Mutating a minibinder against a Uma2 family endonuclease

The target is a Uma2 family endonuclease from Actinomycetospora, or possibly one domain of it.

Target sequence: MSISYSAPSRLLELADWESLPDDELHHVELVEGVLRVSPRPQFRHQDVLGRVYRALCTRLPPRWTALIEVEIVVEGDPFPTVRVPDVVAVPSGLVGRRARCEASEVRLAVEVLSPGTRRTDRIMKADEYASAGIEHYVLVDPEGATAVVALHEGRYVEVDALELDGVRIDLD

Starting binder: MEDLLELMFEVWKEFKEVAKEAKKDPEAAKKLALEVSKTGQKILEKYEDDGDPEVLEDFKWLVKRYQ

Modelled complex:
């Protein structure tokens, strides 16, 4: 069951987020100090995510590394936002040197849609990622078309294909 | 984009301005947050019976954090 967080009387800070216990039954993000909770994804979602991840591992230029379930800090205190995209691409040099990832360090974010994906989250995430400077954002719809957007003058514009460093990345 | 979803997005953008103001002037940010929350609440009341339930739920979540 996906429910909006019924918050305590105060907004959370990043330290509160870092202190939360793991929740293996839910996907949890922080949005401007309020927890956003949804059910863990179905096998279909996991299958599609795995295919996207393998394609990225194979096709990304070597200076970029694909990672899954990475917490990215979009905005810090006092109203922090932490998102957990299905797959991200970050500079390979961060692997092994960093305990966390800032959204500004992310080159690509990929979200695999599910029946539980809320329209409001799609709109918010697009604005958040564009504002953070994430160059590429891909929305994979298992039941429909994949949307690929690229950052242009601070806004996302839909493009025909994902391209990083002049290399076309086919996610099929 | 339906009217309610666009209105929610506009209110959300105004709350982002509250967050910027909170870093500079917390008391001004409190006043701004209350004004944005009042606007959000009036929109929620207007669409209570006609709005998409999913969008209404998320909009209530958004507005609640400053009430």
């Amino acid at each position: 069951m996906s429910i909006s967080y019924s918050a305590p009387s105060r907004l959370l800070e990043l330290a509160d987020w870092e202190s939360l216990p793991d929740d293996e039954l839910h996907h949890v993000e922080l949005v401007e100090g309020v927890l956003r909770v949804s059910p863990r994804p179905q096998f279909r979602h996991q299958d599609v995510l795995g295919r996207v991840y393998r394609a990225l591992c194979t096709r990304l230029p070597p200076r970029w590394t694909a990672l899954i379930e990475v917490e990215i800090v979009v905005e810090g205190d006092p109203f922090p936002t932490v998102r957990v995209p299905d797959v991200v691409a970050v500079p390979s040099g961060l692997v092994g040197r960093r305990a966390r990832c800032e959204a500004s360090e992310v080159r690509l974010a990929v979200e695999v849609l599910s029946p539980g994906t809320r329209r409001t989250d799609r709109i918010m995430k697009a604005d958040e990622y564009a504002s953070a400077g994430i160059e590429h954002y891909v929305l994979v719809d298992p039941e429909g078309a994949t949307a690929v957007v690229a950052l242009h003058e601070g806004r996302y514009v839909e493009v025909d294909a994902l391209e990083l460093d002049g290399v076309r990345i086919d996610l099929d | 984009m339906e009217d309610l979803l666009e209105l929610m997005f506009e209110v959300w953008k105004e709350f982002k301005e509250v967050a910027k103001e909170a870093k500079k002037d917390p008391e001004a940010a409190k006043k701004l947050a209350l004004e944005v929350s009042k606007t959000g609440q009036k929109i929620l009341e207007k669409y209570e019976d006609d709005g998409d339930p999913e969008v209404l739920e998320d909009f209530k979540w958004l507005v609640k954090r400053y009430q």

All structures and outcomes here are computed; none of these binders has been made or assayed.

1. Problem: What does phenylalanine in place of Met8, in the binder's first helix, do? Solution: The modelled interaction gets much stronger. Methionine rests on target Thr120, while phenylalanine reaches Met124 too, so the broad ring probably fills this patch better. This design becomes the reference, the best so far, on which further mutations are made.

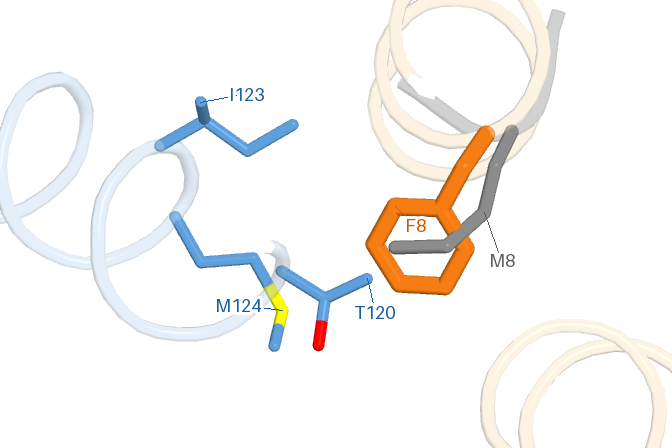
Phenylalanine in place of Met8 near target Thr120, Ile123 and Met124, with the old side chain gray, the new orange and target residues blue. Each close-up shows one of several predicted models, with close polar atoms joined by dashes; the text goes by what most predictions agree on, which may be fewer bonds.

2. Problem: What about leucine in place of Phe8? Solution: It comes out far behind in the prediction. Leucine keeps target Thr120 but misses Met124, suggesting that hydrophobicity without the ring's reach is not enough.

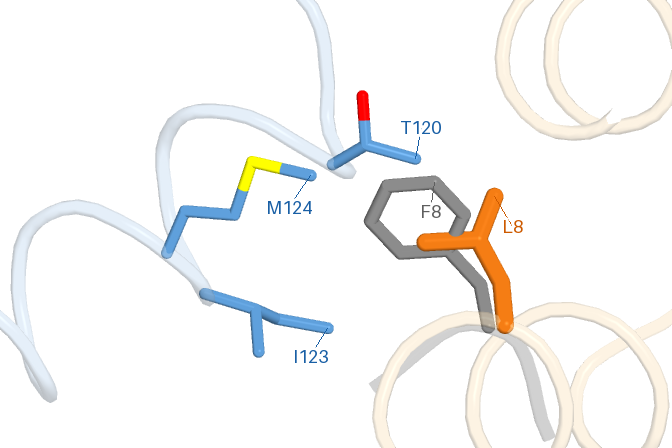
Leucine in place of Phe8, near target Thr120, Ile123 and Met124.

3. Problem: How does glutamine in place of Ala19, further along that helix, fare? Solution: It is expected to enhance affinity and joins the reference. Glutamine retains alanine's contact with target Phe79 and adds a hydrogen bond to Glu32, a plausible source of the gain. Binder Lys16 also switches its salt bridge from target Asp127 to Glu32.

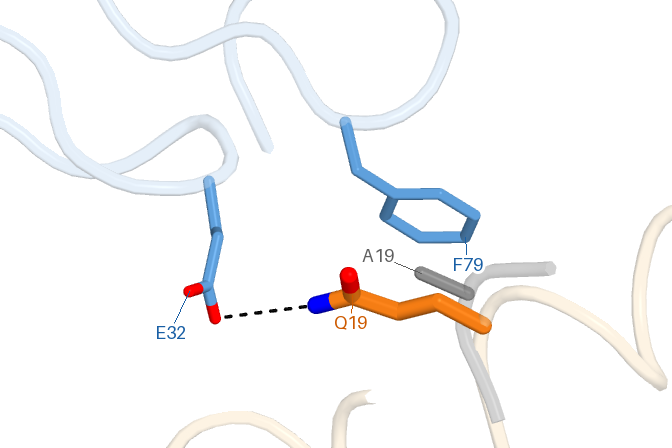
Glutamine in place of Ala19, beside target Glu32 and Phe79.

4. Problem: What follows from proline in place of Arg65, in the binder's tail? Solution: The modelled interaction gets weaker. Proline touches target Leu11 and Val34 but cannot reproduce arginine's salt bridge to Glu32, which is the likely cost.

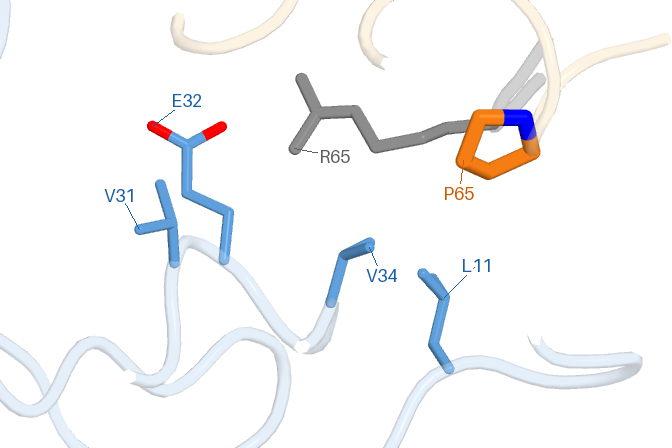
Proline in place of Arg65, near target Leu11, Val31, Glu32 and Val34.

5. Problem: What if the first helix carries asparagine in place of Lys13 and isoleucine in place of Ala22? Solution: Predicted affinity falls. Isoleucine adds target Pro78 to alanine's Phe79 contact, but asparagine gives up the salt bridge to target Asp127, and binder Gln19 loses its hydrogen bond. Neither mutation can be blamed alone.

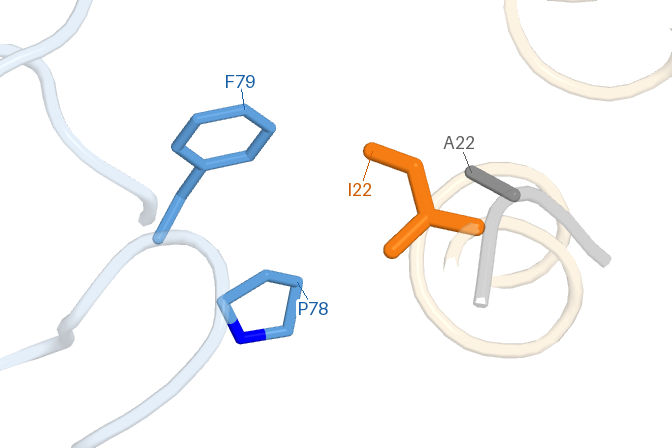
Isoleucine in place of Ala22, beside target Pro78 and Phe79.

6. Problem: How does arginine in place of Phe9, also in the first helix, compare? Solution: The prediction puts it far behind. Phenylalanine lies against target Ile123 and Asp127; arginine keeps only Ile123 and forms no salt bridge with the aspartate. Ring packing seems to matter more here than opposite charge.

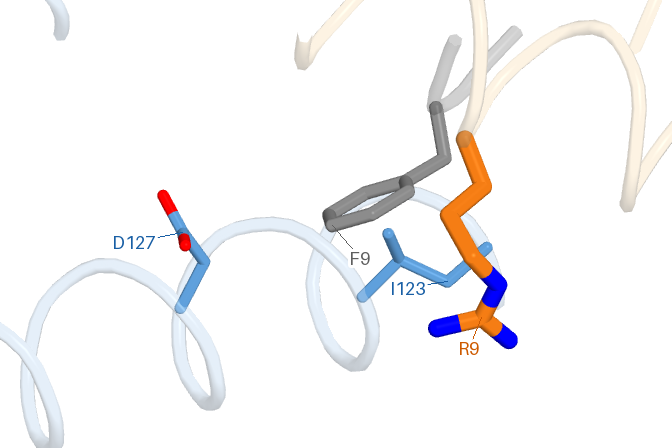
Arginine in place of Phe9, near target Ile123 and Asp127.

7. Problem: What comes of phenylalanine in place of Gln19 with tyrosine in place of Asp58, in the third helix? Solution: The pair is expected to reduce affinity sharply. No reliable placement emerges, so the new contacts are unknown. Losing glutamine's hydrogen bond to target Glu32, or aspartate's salt bridges to target Arg36 and Arg118, could contribute.

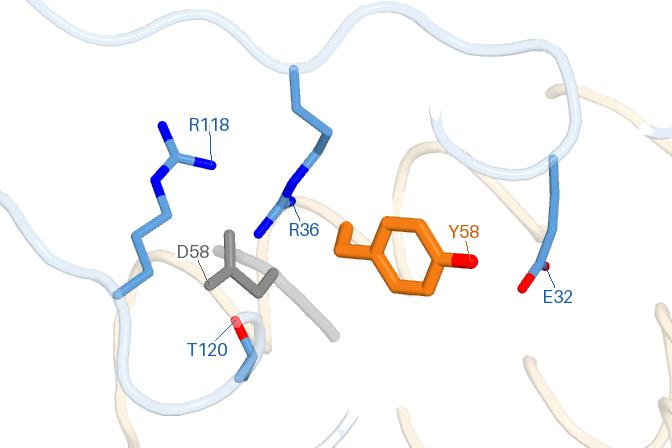
Tyrosine in place of Asp58, laid onto the earlier design's pose, with target Glu32, Arg36, Arg118 and Thr120.

8. Problem: And arginine in place of Phe9 with serine in place of Asp52, in a binder loop? Solution: The modelled interaction weakens. Arginine again misses target Asp127, and serine only grazes target Arg119, aspartate's salt-bridge partner. The contacts do not clearly explain why the setback is smaller than in step 6.

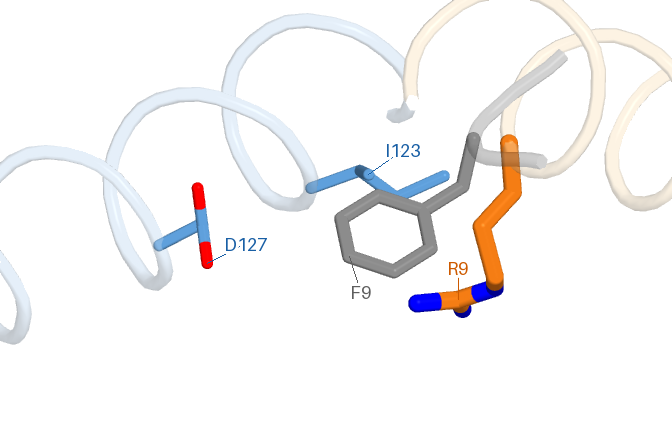
Arginine in place of Phe9, beside target Ile123 and Asp127.

9. Problem: What does lysine in place of Trp12, midway along the first helix, do? Solution: Predicted affinity drops steeply. Tryptophan hydrogen-bonds to target Glu32 and lies against Met124, Asp127 and Glu128. Lysine pairs with Glu32 and touches Met124, but a salt bridge apparently cannot replace the indole's wide coverage.

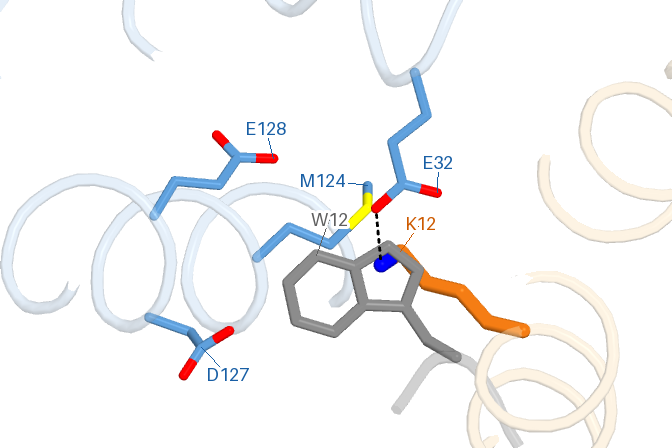
Lysine in place of Trp12, among target Glu32, Met124, Asp127 and Glu128.

10. Problem: How do glutamine in place of Asp52 and glutamate in place of Asp58 fare? Solution: They come out behind in the prediction. Glutamine trades the salt bridge with target Arg119 for a hydrogen bond. The longer glutamate keeps its bridges to target Arg36 and Arg118 and reaches Tyr5, but loses the Thr120 hydrogen bond and nears the like-charged Asp121. Either mutation may be responsible.

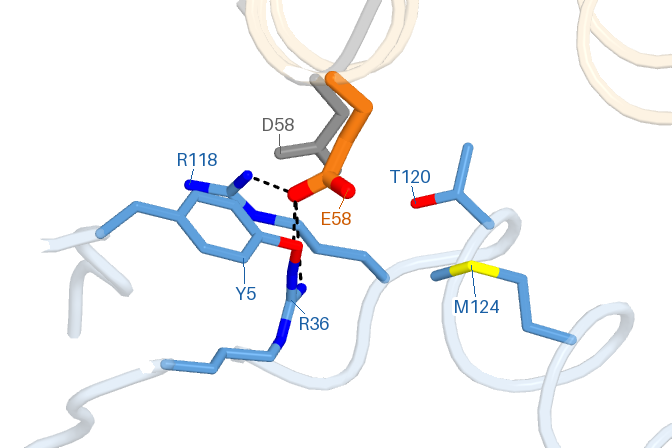
Glutamate in place of Asp58, near target Tyr5, Arg36, Arg118, Thr120 and Met124.

11. Problem: What about isoleucine in place of Glu54, in the third helix? Solution: The prediction is essentially unchanged, and the reference stays. Glutamate touches target Arg118 while isoleucine makes no lasting contact, so that touch appears dispensable.

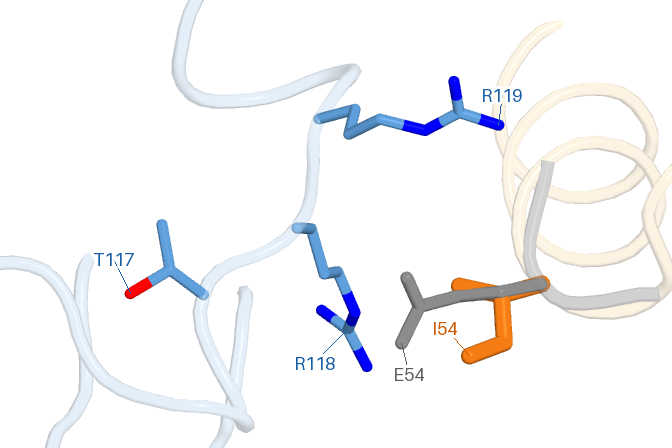
Isoleucine in place of Glu54, near target Thr117, Arg118 and Arg119.

12. Problem: What happens with glutamate in place of Gln41 and isoleucine in place of Val63, in the second and third helices? Solution: The pair comes out ahead in the prediction, and both enter the reference. Neither position steadily touches the target before or after, so contacts leave the gain unexplained.

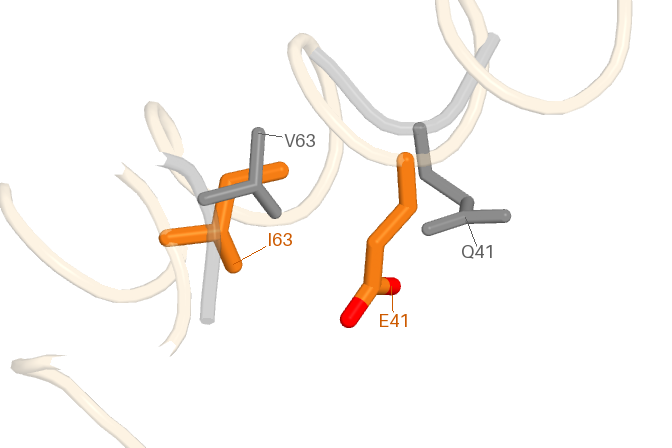
Glutamate in place of Gln41 and isoleucine in place of Val63, with no target residue close enough to draw.

13. Problem: And lysine in place of Leu56, in the third helix? Solution: Predicted affinity stays about level, and the mutation is not kept. Neither side chain engages the target consistently.

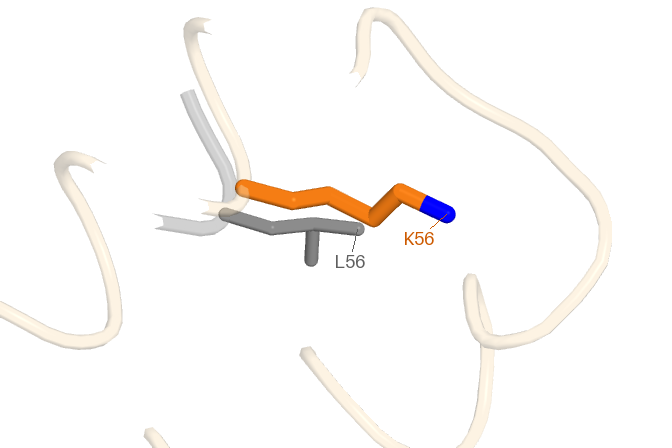
Lysine in place of Leu56, with no target residue close enough to draw.

14. Problem: What do arginine in place of Phe8 and proline in place of Arg65 do together? Solution: The modelled interaction gets much weaker, and the binder's position is uncertain. The ring that covers target Thr120 and Met124 is gone, as is the tail's charged partner for target Glu32. Proline's milder effect in step 4 suggests that Arg8 adds to the damage.

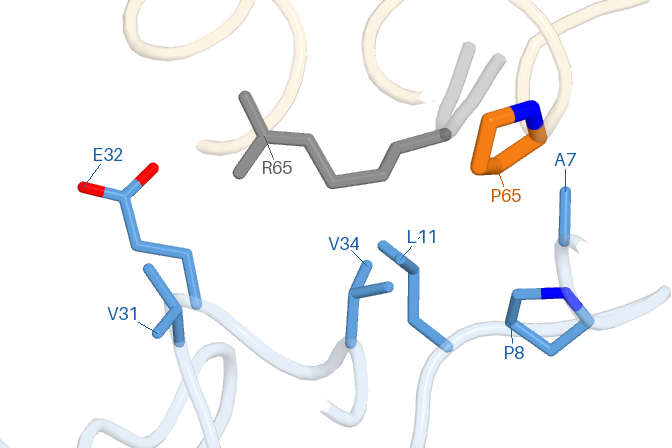
Proline in place of Arg65, near target Ala7, Pro8, Leu11, Val31, Glu32 and Val34.

15. Problem: How about glutamine in place of Glu57, in the third helix, with alanine in place of Arg65? Solution: This is expected to reduce affinity. Their respective salt bridges to target Arg118 and Glu32 disappear, and alanine touches only target Val34. This step cannot separate the two losses.

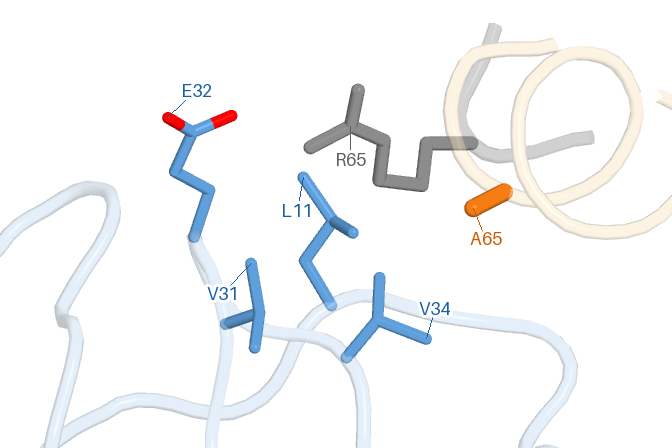
Alanine in place of Arg65, near target Leu11, Val31, Glu32 and Val34.

16. Problem: What results from glycine in place of Phe8 and arginine in place of Tyr66, in the tail? Solution: The design falls far behind in the prediction. Glycine leaves target Thr120 and Met124, arginine finds target Leu11 where tyrosine has no steady partner, and the binder shifts. The missing ring is a likely cause, though it is not isolated here.

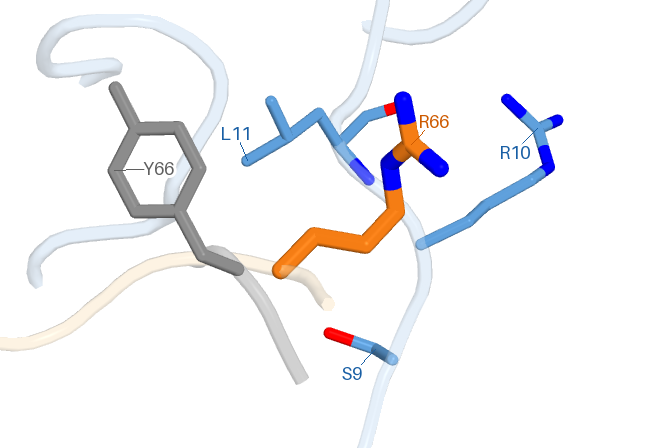
Arginine in place of Tyr66, with the old binder laid onto the new pose, near target Ser9, Arg10 and Leu11.

17. Problem: What does methionine in place of Arg65 do? Solution: The modelled interaction gets weaker. Methionine keeps target Val34 but loses Leu11 and Glu32, and binder Trp12 and Gln19 lose their hydrogen bonds to that glutamate. Length without charge seems insufficient.

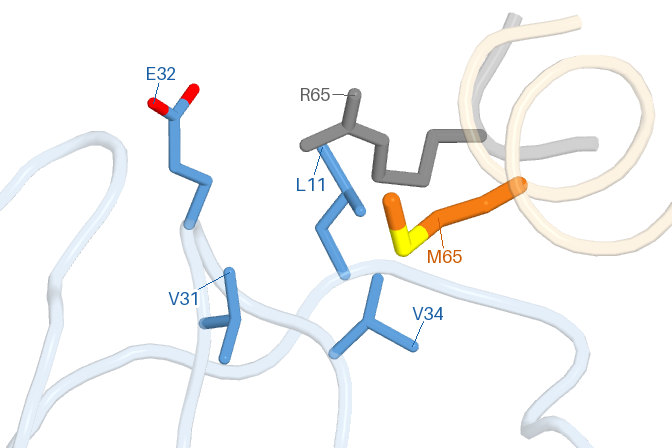
Methionine in place of Arg65, near target Leu11, Val31, Glu32 and Val34.

18. Problem: How does arginine in place of Gln19 compare? Solution: It trails the reference in the prediction. Arginine keeps target Phe79, reaches Glu75 and replaces the hydrogen bond to Glu32 with a salt bridge. Binder Lys16, however, leaves that glutamate for target Asp127, so the two positive side chains may be competing.

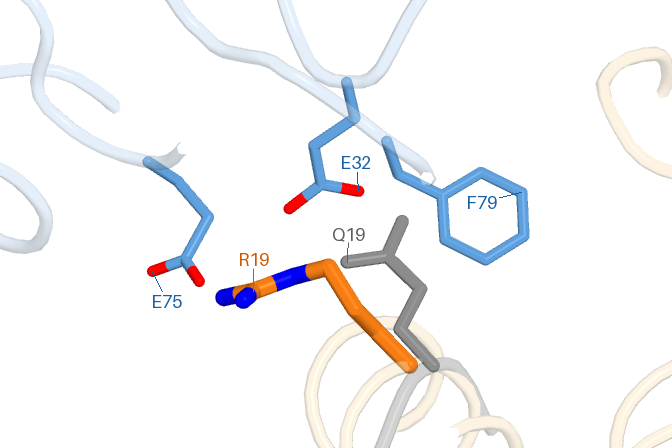
Arginine in place of Gln19, near target Glu32, Glu75 and Phe79.

The best design is that of step 12, which carries Phe8, Gln19, Glu41 and Ile63. It is predicted to bind far better than the start, with a confidently modelled interface.

Final binder: MEDLLELFFEVWKEFKEVQKEAKKDPEAAKKLALEVSKTGEKILEKYEDDGDPEVLEDFKWLIKRYQ

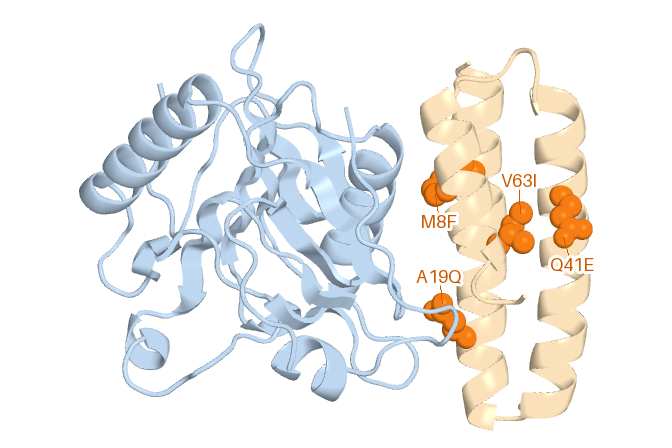
The final complex, with the target pale blue, the binder pale orange and side chains that differ from the start as orange spheres.

What, then, does this target want? In the binder's first helix, the predictions favor aromatic rings at Phe8, Phe9 and Trp12, covering the target helix from Thr120 to Glu128. They favor surrounding target Glu32 with hydrogen bonds from binder Trp12 and Gln19 and positive charges from Lys16 and Arg65. Binder Asp52, Glu57 and Asp58 supply acids for the target's arginines, though they are mutated only in paired steps. Binder Trp61 covers target Val31 and Val34 but is never varied.

The predictions argue against exchanging the first-helix rings for smaller or charged side chains, removing the charge of Arg65, or putting arginine in place of Gln19. A new salt bridge need not improve predicted affinity when it displaces packing or another polar partner.